Interviewer: The target is a Bacteroidota zinc finger DksA/TraR C4-type domain-containing protein: MDNQEVIDKIRAEIEKTEAQIIHYRELTKPISPENAIGRVSRMDAINNKSINESALRQAEQKFKSLKKVFEKAGSEDFGICVRCKKPIPVGRLMIRPESLLCVNCAQ

The starting minibinder is: DVDDFIKGVEIYLEENENNLDALLDLLDIIDNKIFEVKVAYIEAVRKFRKSHSSSKHSKYLSKVIYYASEISKLIRLKNKVERKIRKLLKW

The two are predicted to dock like this:
């Protein structure tokens, strides 16, 4: 697999994750009286806010990790596990592009 | 659209079907994707319940059905990986 294809995947994931962060930040704004229409609606809004806050935290962590991987784009250590220094299999790079570690070292 | 994600997981699964660590990693990867789609699903349900026009009702209902279908596909993928793990552990 061409390193450029993996780099393009990482770039696309950065863009997607950044858009998700913006979206989740909007969804996690404080609950207003207007959003608490009726008893069931208010509880649903509280539950949705908690779920969206978890999604925001995960997206922010993924974004940070993707940026670190992208900093290595074009270098000779791109796609190399930072712990054991062995190549990360291309399959893992494509399904978990934010990872700097091979599956064994990620344990 | 989860179809490209599923293709990637299936390729990785075929390449690593005897590697327990990789299969457990795949379960985590699939669970993260399910969570992502569930967030979108919950939002679509909320918008459907709050919509008042027939066009918005139809739009958000279509999104609810779409995300439910994506979650179903991801659950089937997770079950496939779990079956491979059970096969591996019967030794």
């Amino acid at each position: 697999m061409d390193n450029q294809e993996v780099i393009d995947k990482i770039r696309a994931e950065i863009e997607k994750t950044e858009a998700q962060i913006i979206h989740y930040r909007e969804l996690t704004k404080p609950i207003s009286p207007e959003n608490a229409i009726g008893r069931v609606s208010r509880m649903d809004a509280i539950n949705n806010k908690s779920i969206n806050e978890s999604a925001l935290r995960q997206a922010e962590q993924k974004f940070k990790s993707l940026k670190k991987v992208f900093e290595k784009a074009g270098s000779e250590d791109f796609g190399i596990c930072v712990r054991c220094k062995k190549p990360i299999p291309v399959g893992r790079l494509m399904i978990r592009p934010e990872s700097l570690l091979c599956v064994n070292c990620a344990q | 659209d989860v179809d490209d994600f599923i293709k990637g997981v299936e390729i990785y699964l075929e390449e690593n079907e005897n590697n327990l660590d990789a299969l457990l990693d795949l379960l985590d990867i699939i669970d993260n994707k399910i969570f992502e789609v569930k967030v979108a699903y919950i939002e679509a349900v909320r918008k459907f319940r709050k919509s008042h026009s027939s066009s918005k009702h139809s739009k958000y209902l279509s999104k609810v059905i779409y995300y439910a279908s994506e979650i179903s596909k991801l659950i089937r993928l997770k079950n496939k990986v779990e079956r491979k793990i059970r096969k591996l552990l019967k030794w």

Designer: Every structure and effect on binding here is a computed prediction, not a measurement.

Interviewer: What does Y12L+I29Y do? Binder Tyr12 rests against target Gly91, Arg92 and Ile95, and binder Ile29 against target Ile95 and Arg96.

Designer: Predicted affinity falls sharply, and no reliable bound arrangement emerges. Both replacements reshape the packing around target Ile95, so either could be responsible. The starting design remains the running best.

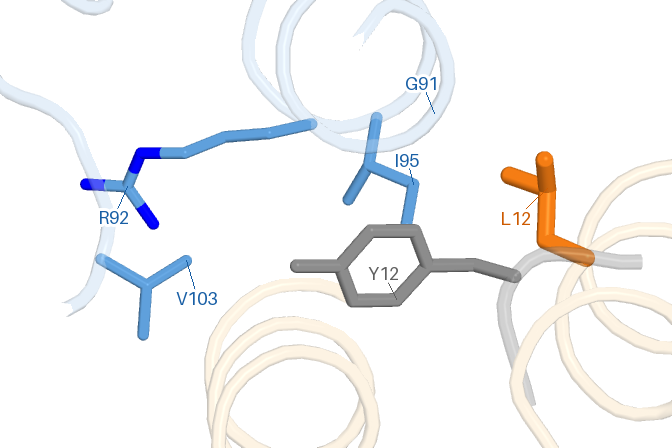
Y12L near target Gly91, Arg92 and Ile95, with the old side chain gray, the new one orange and target residues blue. In every panel, a dashed line is a polar contact in that particular model; a bond that most other predictions lack is treated as absent in the text.

Interviewer: And Y12W+K63D? Binder Lys63, in the third helix, has no lasting target contact.

Designer: Predicted affinity rises, making this the running best. Trp12 keeps tyrosine's partners and adds target Pro89, while binder Val9 meets target Ile95. Binder Asp25 and Asp28 lose their salt bridges to target Arg96. Asp63 stays off the interface, so the broader ring is the likelier cause, though it isn't isolated.

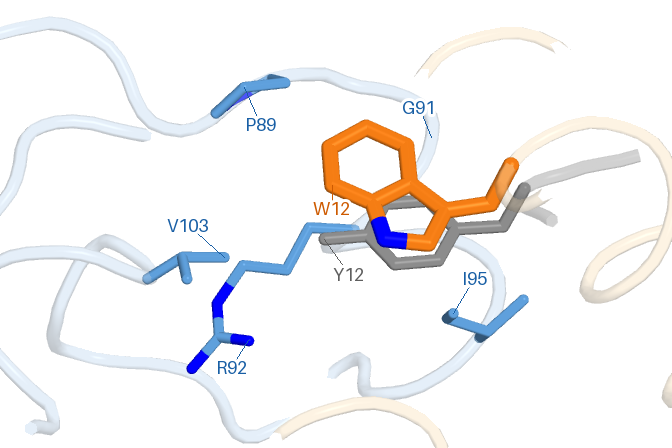
Y12W with target Pro89, Gly91, Arg92 and Ile95.

Interviewer: What about G8H+K50N on that design? Binder Gly8 grazes target Ile95, and binder Lys50 has no steady partner.

Designer: This becomes the running best, as predicted affinity rises. His8 lies against target Met94, and the Arg96 salt bridges return, while Asn50 has no steady partner yet. Histidine may fill space that glycine leaves empty, and it generally suits a helix better.

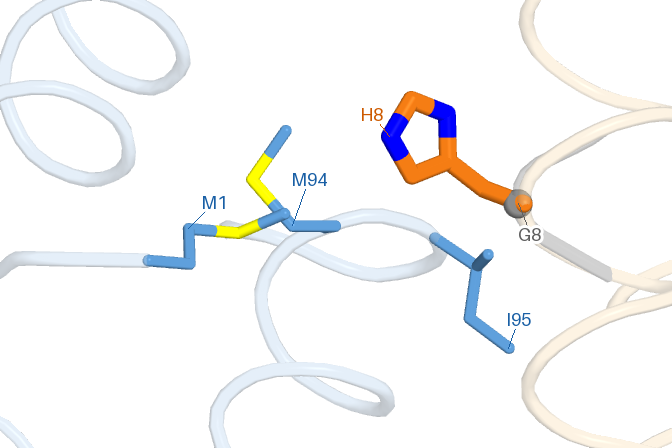
G8H with target Met94 and Ile95.

Interviewer: How does W12T+N32F fare? Binder Trp12 covers the target's Pro89-to-Ile95 patch, and binder Asn32 brushes target Gln58 and Arg96.

Designer: Predicted affinity falls steeply. Phe32 settles against Gln58, but Thr12 only skims Gly91 and Ile95, and binder Glu36 swaps its salt bridge from target Lys16 to Lys62. Threonine is probably too small to cover the patch, although Phe32 may share the blame.

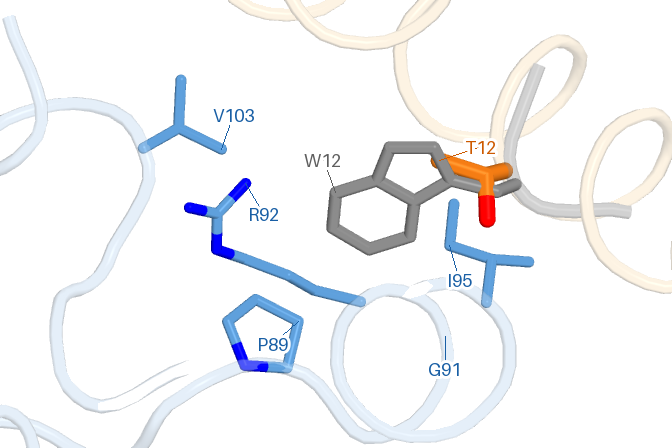
W12T with target Pro89, Gly91, Arg92 and Ile95.

Interviewer: Take A22V+R46S. Binder Ala22 just reaches target Val103, and binder Arg46 holds no steady contact.

Designer: Predicted affinity rises, and both replacements join the running best. Val22 makes a fuller hydrophobic contact with Val103. Ser46 hydrogen-bonds to target Asp44, as binder Asn50 now does, and binder Asp4 pairs with target Lys9. A short hydroxyl side chain may let the helix sit closer to Asp44, but either replacement could explain the gain.

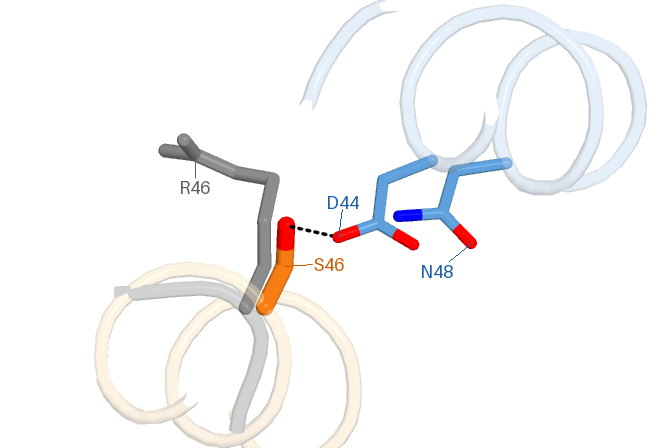
R46S with target Asp44 and Asn48.

Interviewer: What happens with F5I+E43D? Binder Phe5 brushes target Ile95, and binder Glu43 hydrogen-bonds to target His23.

Designer: Predicted affinity holds steady, so neither is kept. Ile5 nestles against Ile95, while the shorter Asp43 leaves His23 and touches target Leu27. The effects may cancel, or both may be small.

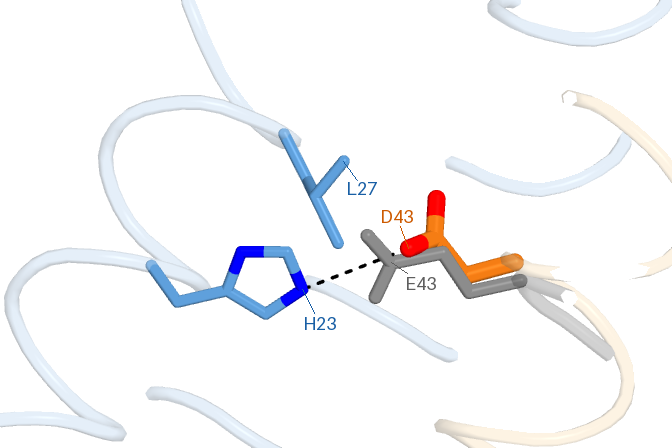
E43D with target His23 and Leu27.

Interviewer: And I29W+K33Y? Binder Ile29 sits on target Ile95 and Arg96, and binder Lys33 is near the like-charged target Lys16.

Designer: There is a large fall in predicted affinity. Trp29 contacts target Arg96 and Glu98 but leaves Ile95, and Tyr33 hardly reaches Lys16. Any relief of repulsion seems outweighed, perhaps because the bulky ring cannot fit where isoleucine does.

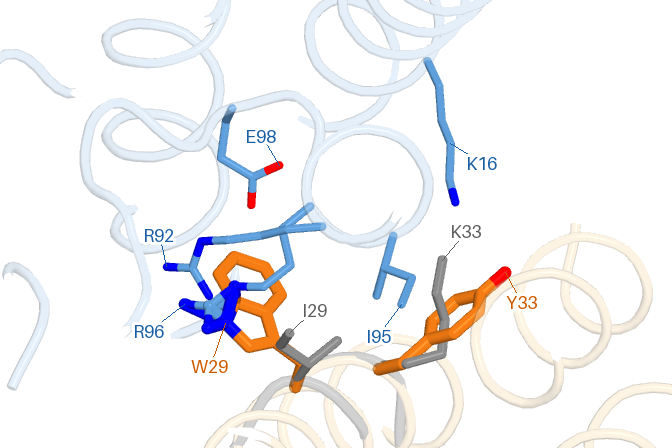
I29W+K33Y with target Lys16, Ile95, Arg96 and Glu98.

Interviewer: What of H8R+I42L? Binder His8 leans on target Met94, and binder Ile42 grazes target Asn48 and Ile51.

Designer: Predicted affinity is about the same, and the running best stands. Arg8 keeps Met94 and forms a salt bridge with target Glu5, while Leu42 presses against Ile51. The bridge from binder Asp4 to target Lys9 disappears, so this may be an even trade.

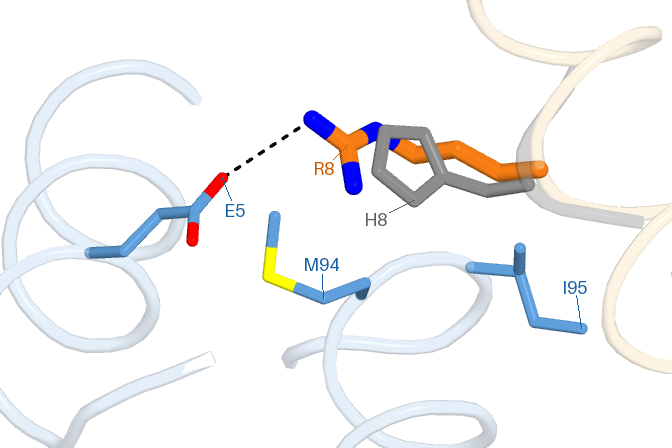
H8R with target Glu5, Met94 and Ile95.

Interviewer: Consider F35G+E43R. Binder Phe35 lies across target Ile51, Ser54, Ala55 and Gln58, and binder Glu43 has its hydrogen bond to target His23.

Designer: Predicted affinity falls. Gly35 loses the ring's contacts, and binder Val39 parts from target Ala55. Arg43 touches His23 without the hydrogen bond. Since Asp43 also gives up that bond with no net cost, I suspect the missing ring, along with glycine's tendency to loosen helices.

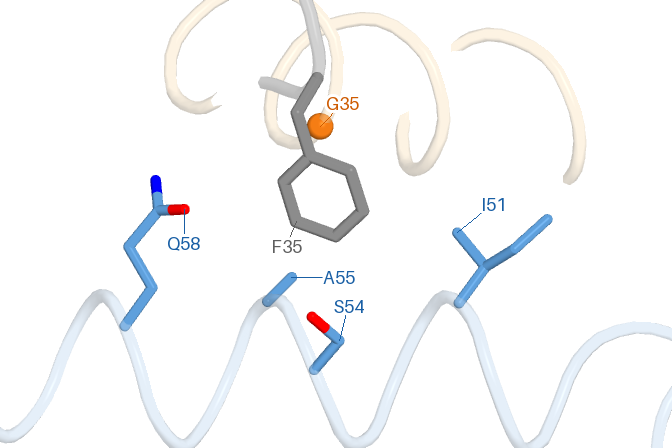
F35G with target Ile51, Ser54, Ala55 and Gln58.

Interviewer: How about W12Y+N50S? Binder Trp12 reaches target Pro89, and binder Asn50 touches target Val40 and Ser41 while hydrogen-bonding to Asp44.

Designer: Predicted affinity barely moves, so Trp12 and Asn50 stay. Tyr12 loses Pro89 but retains Gly91, Arg92 and Ile95, and Ser50 only brushes Val40. Either large aromatic seems adequate here, which cautions against crediting the earlier rise to Pro89 alone.

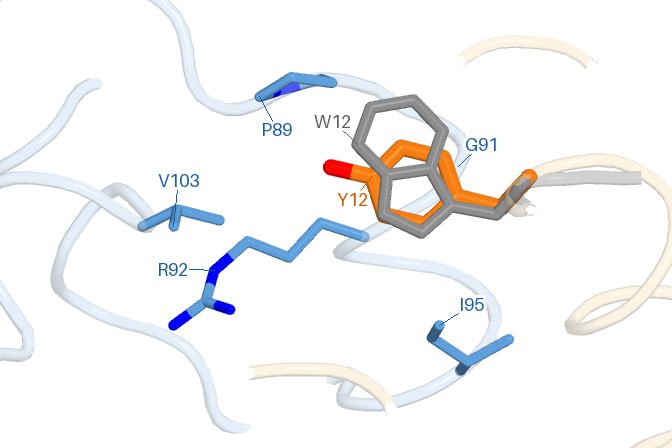
W12Y with target Pro89, Gly91, Arg92 and Ile95.

Interviewer: And V9A+D21Y? Binder Val9 contacts target Ile95, and binder Asp21 skims target Val103, Asn104 and Gln107.

Designer: Neither is adopted, with predicted affinity essentially level. Ala9 has only a light hold on Ile95, but binder Phe5 now rests there, possibly compensating. Tyr21 merely grazes Val103, so its ring appears to add little.

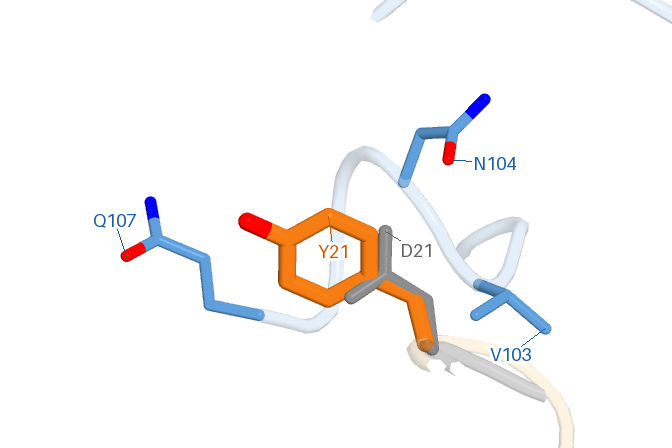
D21Y with target Val103, Asn104 and Gln107.

Interviewer: What does V9W+R49H give? Besides Val9's contact with target Ile95, it involves binder Arg49, which forms a salt bridge with target Asp44.

Designer: Predicted affinity falls a long way, with no dependable docking to inspect. Tryptophan could crowd Ile95, and histidine is shorter than arginine and usually uncharged. Both explanations are tentative.

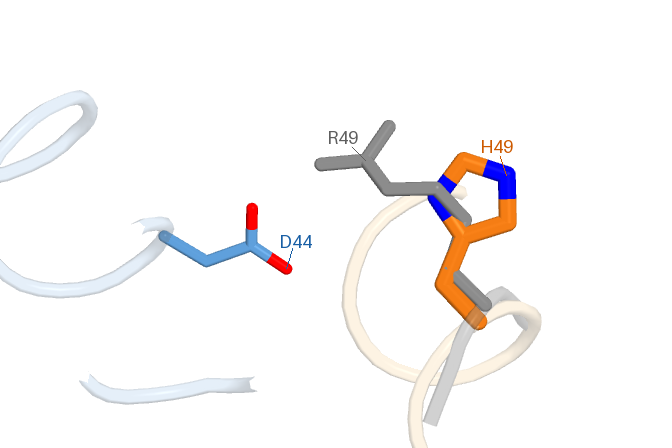
R49H near target Asp44, with the variant superimposed on the earlier design's pose.

Interviewer: What about R49K+S72A? Binder Arg49 again starts paired with target Asp44, and binder Ser72 has no regular partner.

Designer: Predicted affinity is effectively unchanged, as is the running best. Lys49 preserves the salt bridge, consistent with its positive charge and long reach. Ala72, in the third helix, stays off the interface.

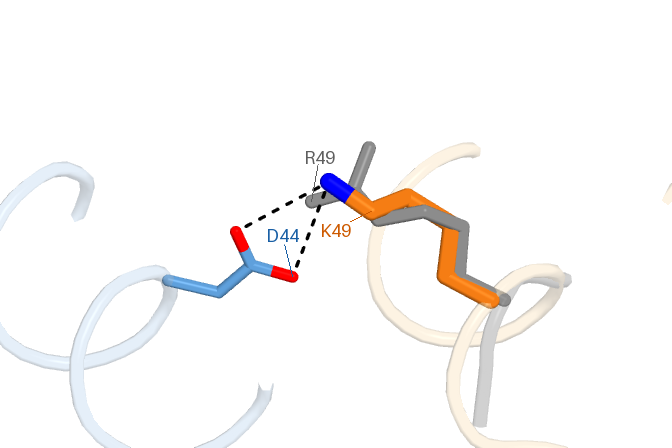
R49K with target Asp44.

Interviewer: And A40S+L61F? Neither binder Ala40 nor binder Leu61 steadily touches the target.

Designer: No real shift in predicted affinity follows, and neither is retained. Ser40 and Phe61 gain no contacts, which probably explains the tolerance.

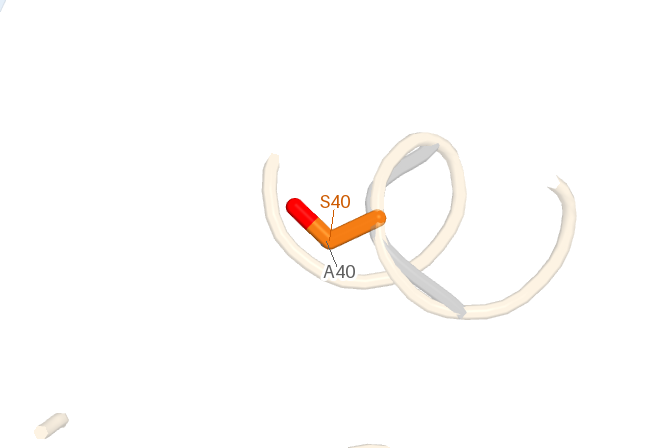
A40S, with no target residue close enough to draw.

Interviewer: Take I29K+S46P. Binder Ile29 lies against target Ile95 and Arg96, and binder Ser46 hydrogen-bonds to target Asp44.

Designer: Predicted affinity falls heavily, and the binder's placement becomes uncertain. Lysine would bring positive charge beside Arg96, while proline removes the hydroxyl and may kink the second helix. Either could be enough.

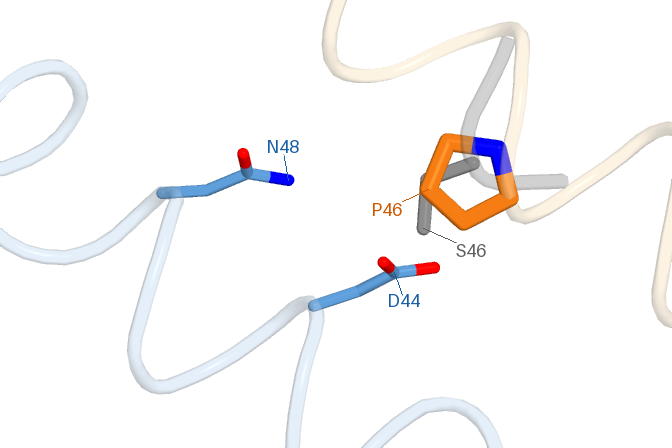
S46P near target Asp44 and Asn48, with the variant overlaid on the earlier design's pose.

Interviewer: How does W12S+R49Y do? It replaces the binder's ring on target Pro89, Gly91, Arg92 and Ile95, and its salt bridge to target Asp44.

Designer: The fall in predicted affinity is large. Ser12 scarcely touches Ile95, Tyr49 finds no steady partner, and binder Asn50 loses its hydrogen bond to Asp44. Two separate patches seem weakened together, with Ser12 echoing Thr12's poor coverage.

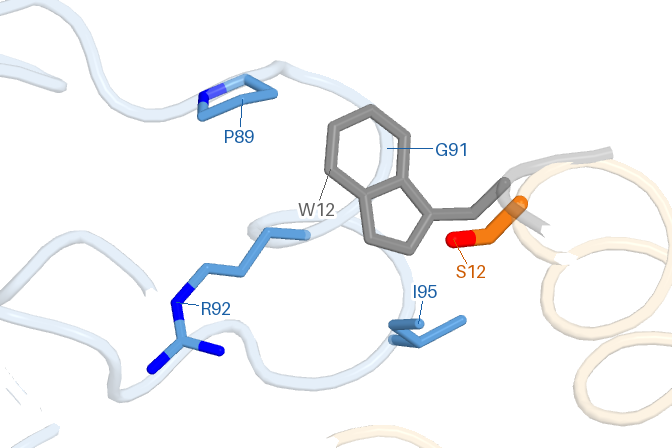
W12S with target Pro89, Gly91, Arg92 and Ile95.

Interviewer: And D21A+R49K? Binder Asp21 lightly touches target Val103, Asn104 and Gln107, while binder Arg49 pairs with target Asp44.

Designer: Predicted affinity stays about level, so neither carries forward. Ala21 makes the same faint contacts. This time Lys49 has no steady salt bridge, suggesting that the bridge itself is dispensable, although its charge may still help nearby.

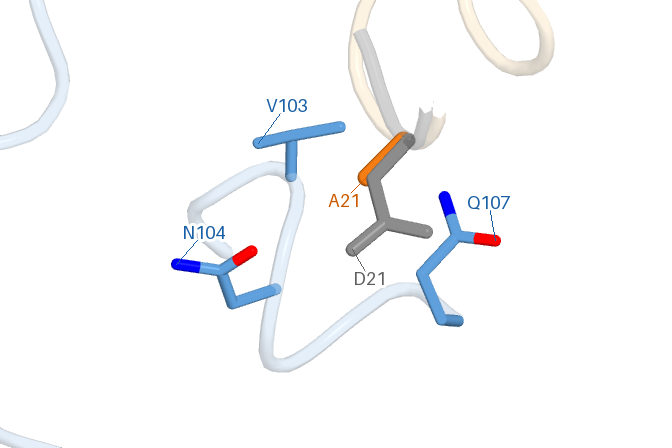
D21A with target Val103, Asn104 and Gln107.

Interviewer: What about D4S+K33S? Binder Asp4 forms a salt bridge with target Lys9, and binder Lys33 sits near target Lys16.

Designer: Predicted affinity shows little change, and the running best stands. Neither serine holds a target contact. Losing an attraction may offset losing a repulsion, or both may matter little.

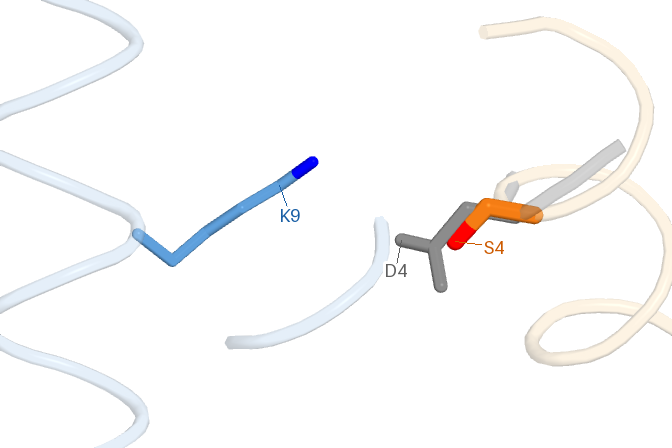
D4S with target Lys9.

Interviewer: Which design comes out best overall?

Designer: The one carrying G8H+Y12W+A22V+R46S+K50N+K63D. Its predicted affinity is far above the start's, and its interface is modelled with confidence: DVDDFIKHVEIWLEENENNLDVLLDLLDIIDNKIFEVKVAYIEAVSKFRNSHSSSKHSKYLSDVIYYASEISKLIRLKNKVERKIRKLLKW

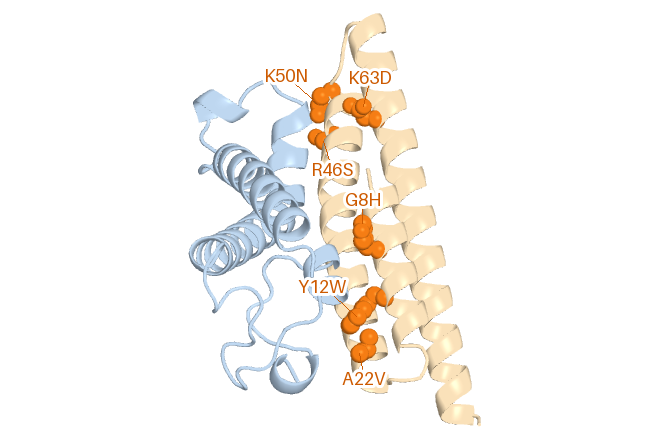
The final complex, with the target pale blue, the binder pale orange and side chains differing from the start as orange spheres.

Interviewer: So what does this target want from a binder?

Designer: The predictions favor packing around target Ile95, with tryptophan or tyrosine at binder position 12, isoleucine at 29 and a modest nonpolar side chain at 9. They also favor histidine or arginine at 8 against target Met94, valine at 22 against target Val103, and phenylalanine at 35 across target Ile51 and Ala55. Near target Asp44, they favor serine at binder position 46, arginine or lysine at 49, and a small polar residue at 50. Binder Asp25 and Glu36 complement target Arg92 and Lys16, though neither is varied.

Every variant pairs two replacements, so individual effects remain inferences. Still, the predictions argue against shrinking 12 or 35, putting an aromatic or lysine at 29, tryptophan at 9, proline at 46, or histidine or tyrosine at 49. Extra contacts and salt bridges at the edges do not reliably raise predicted affinity.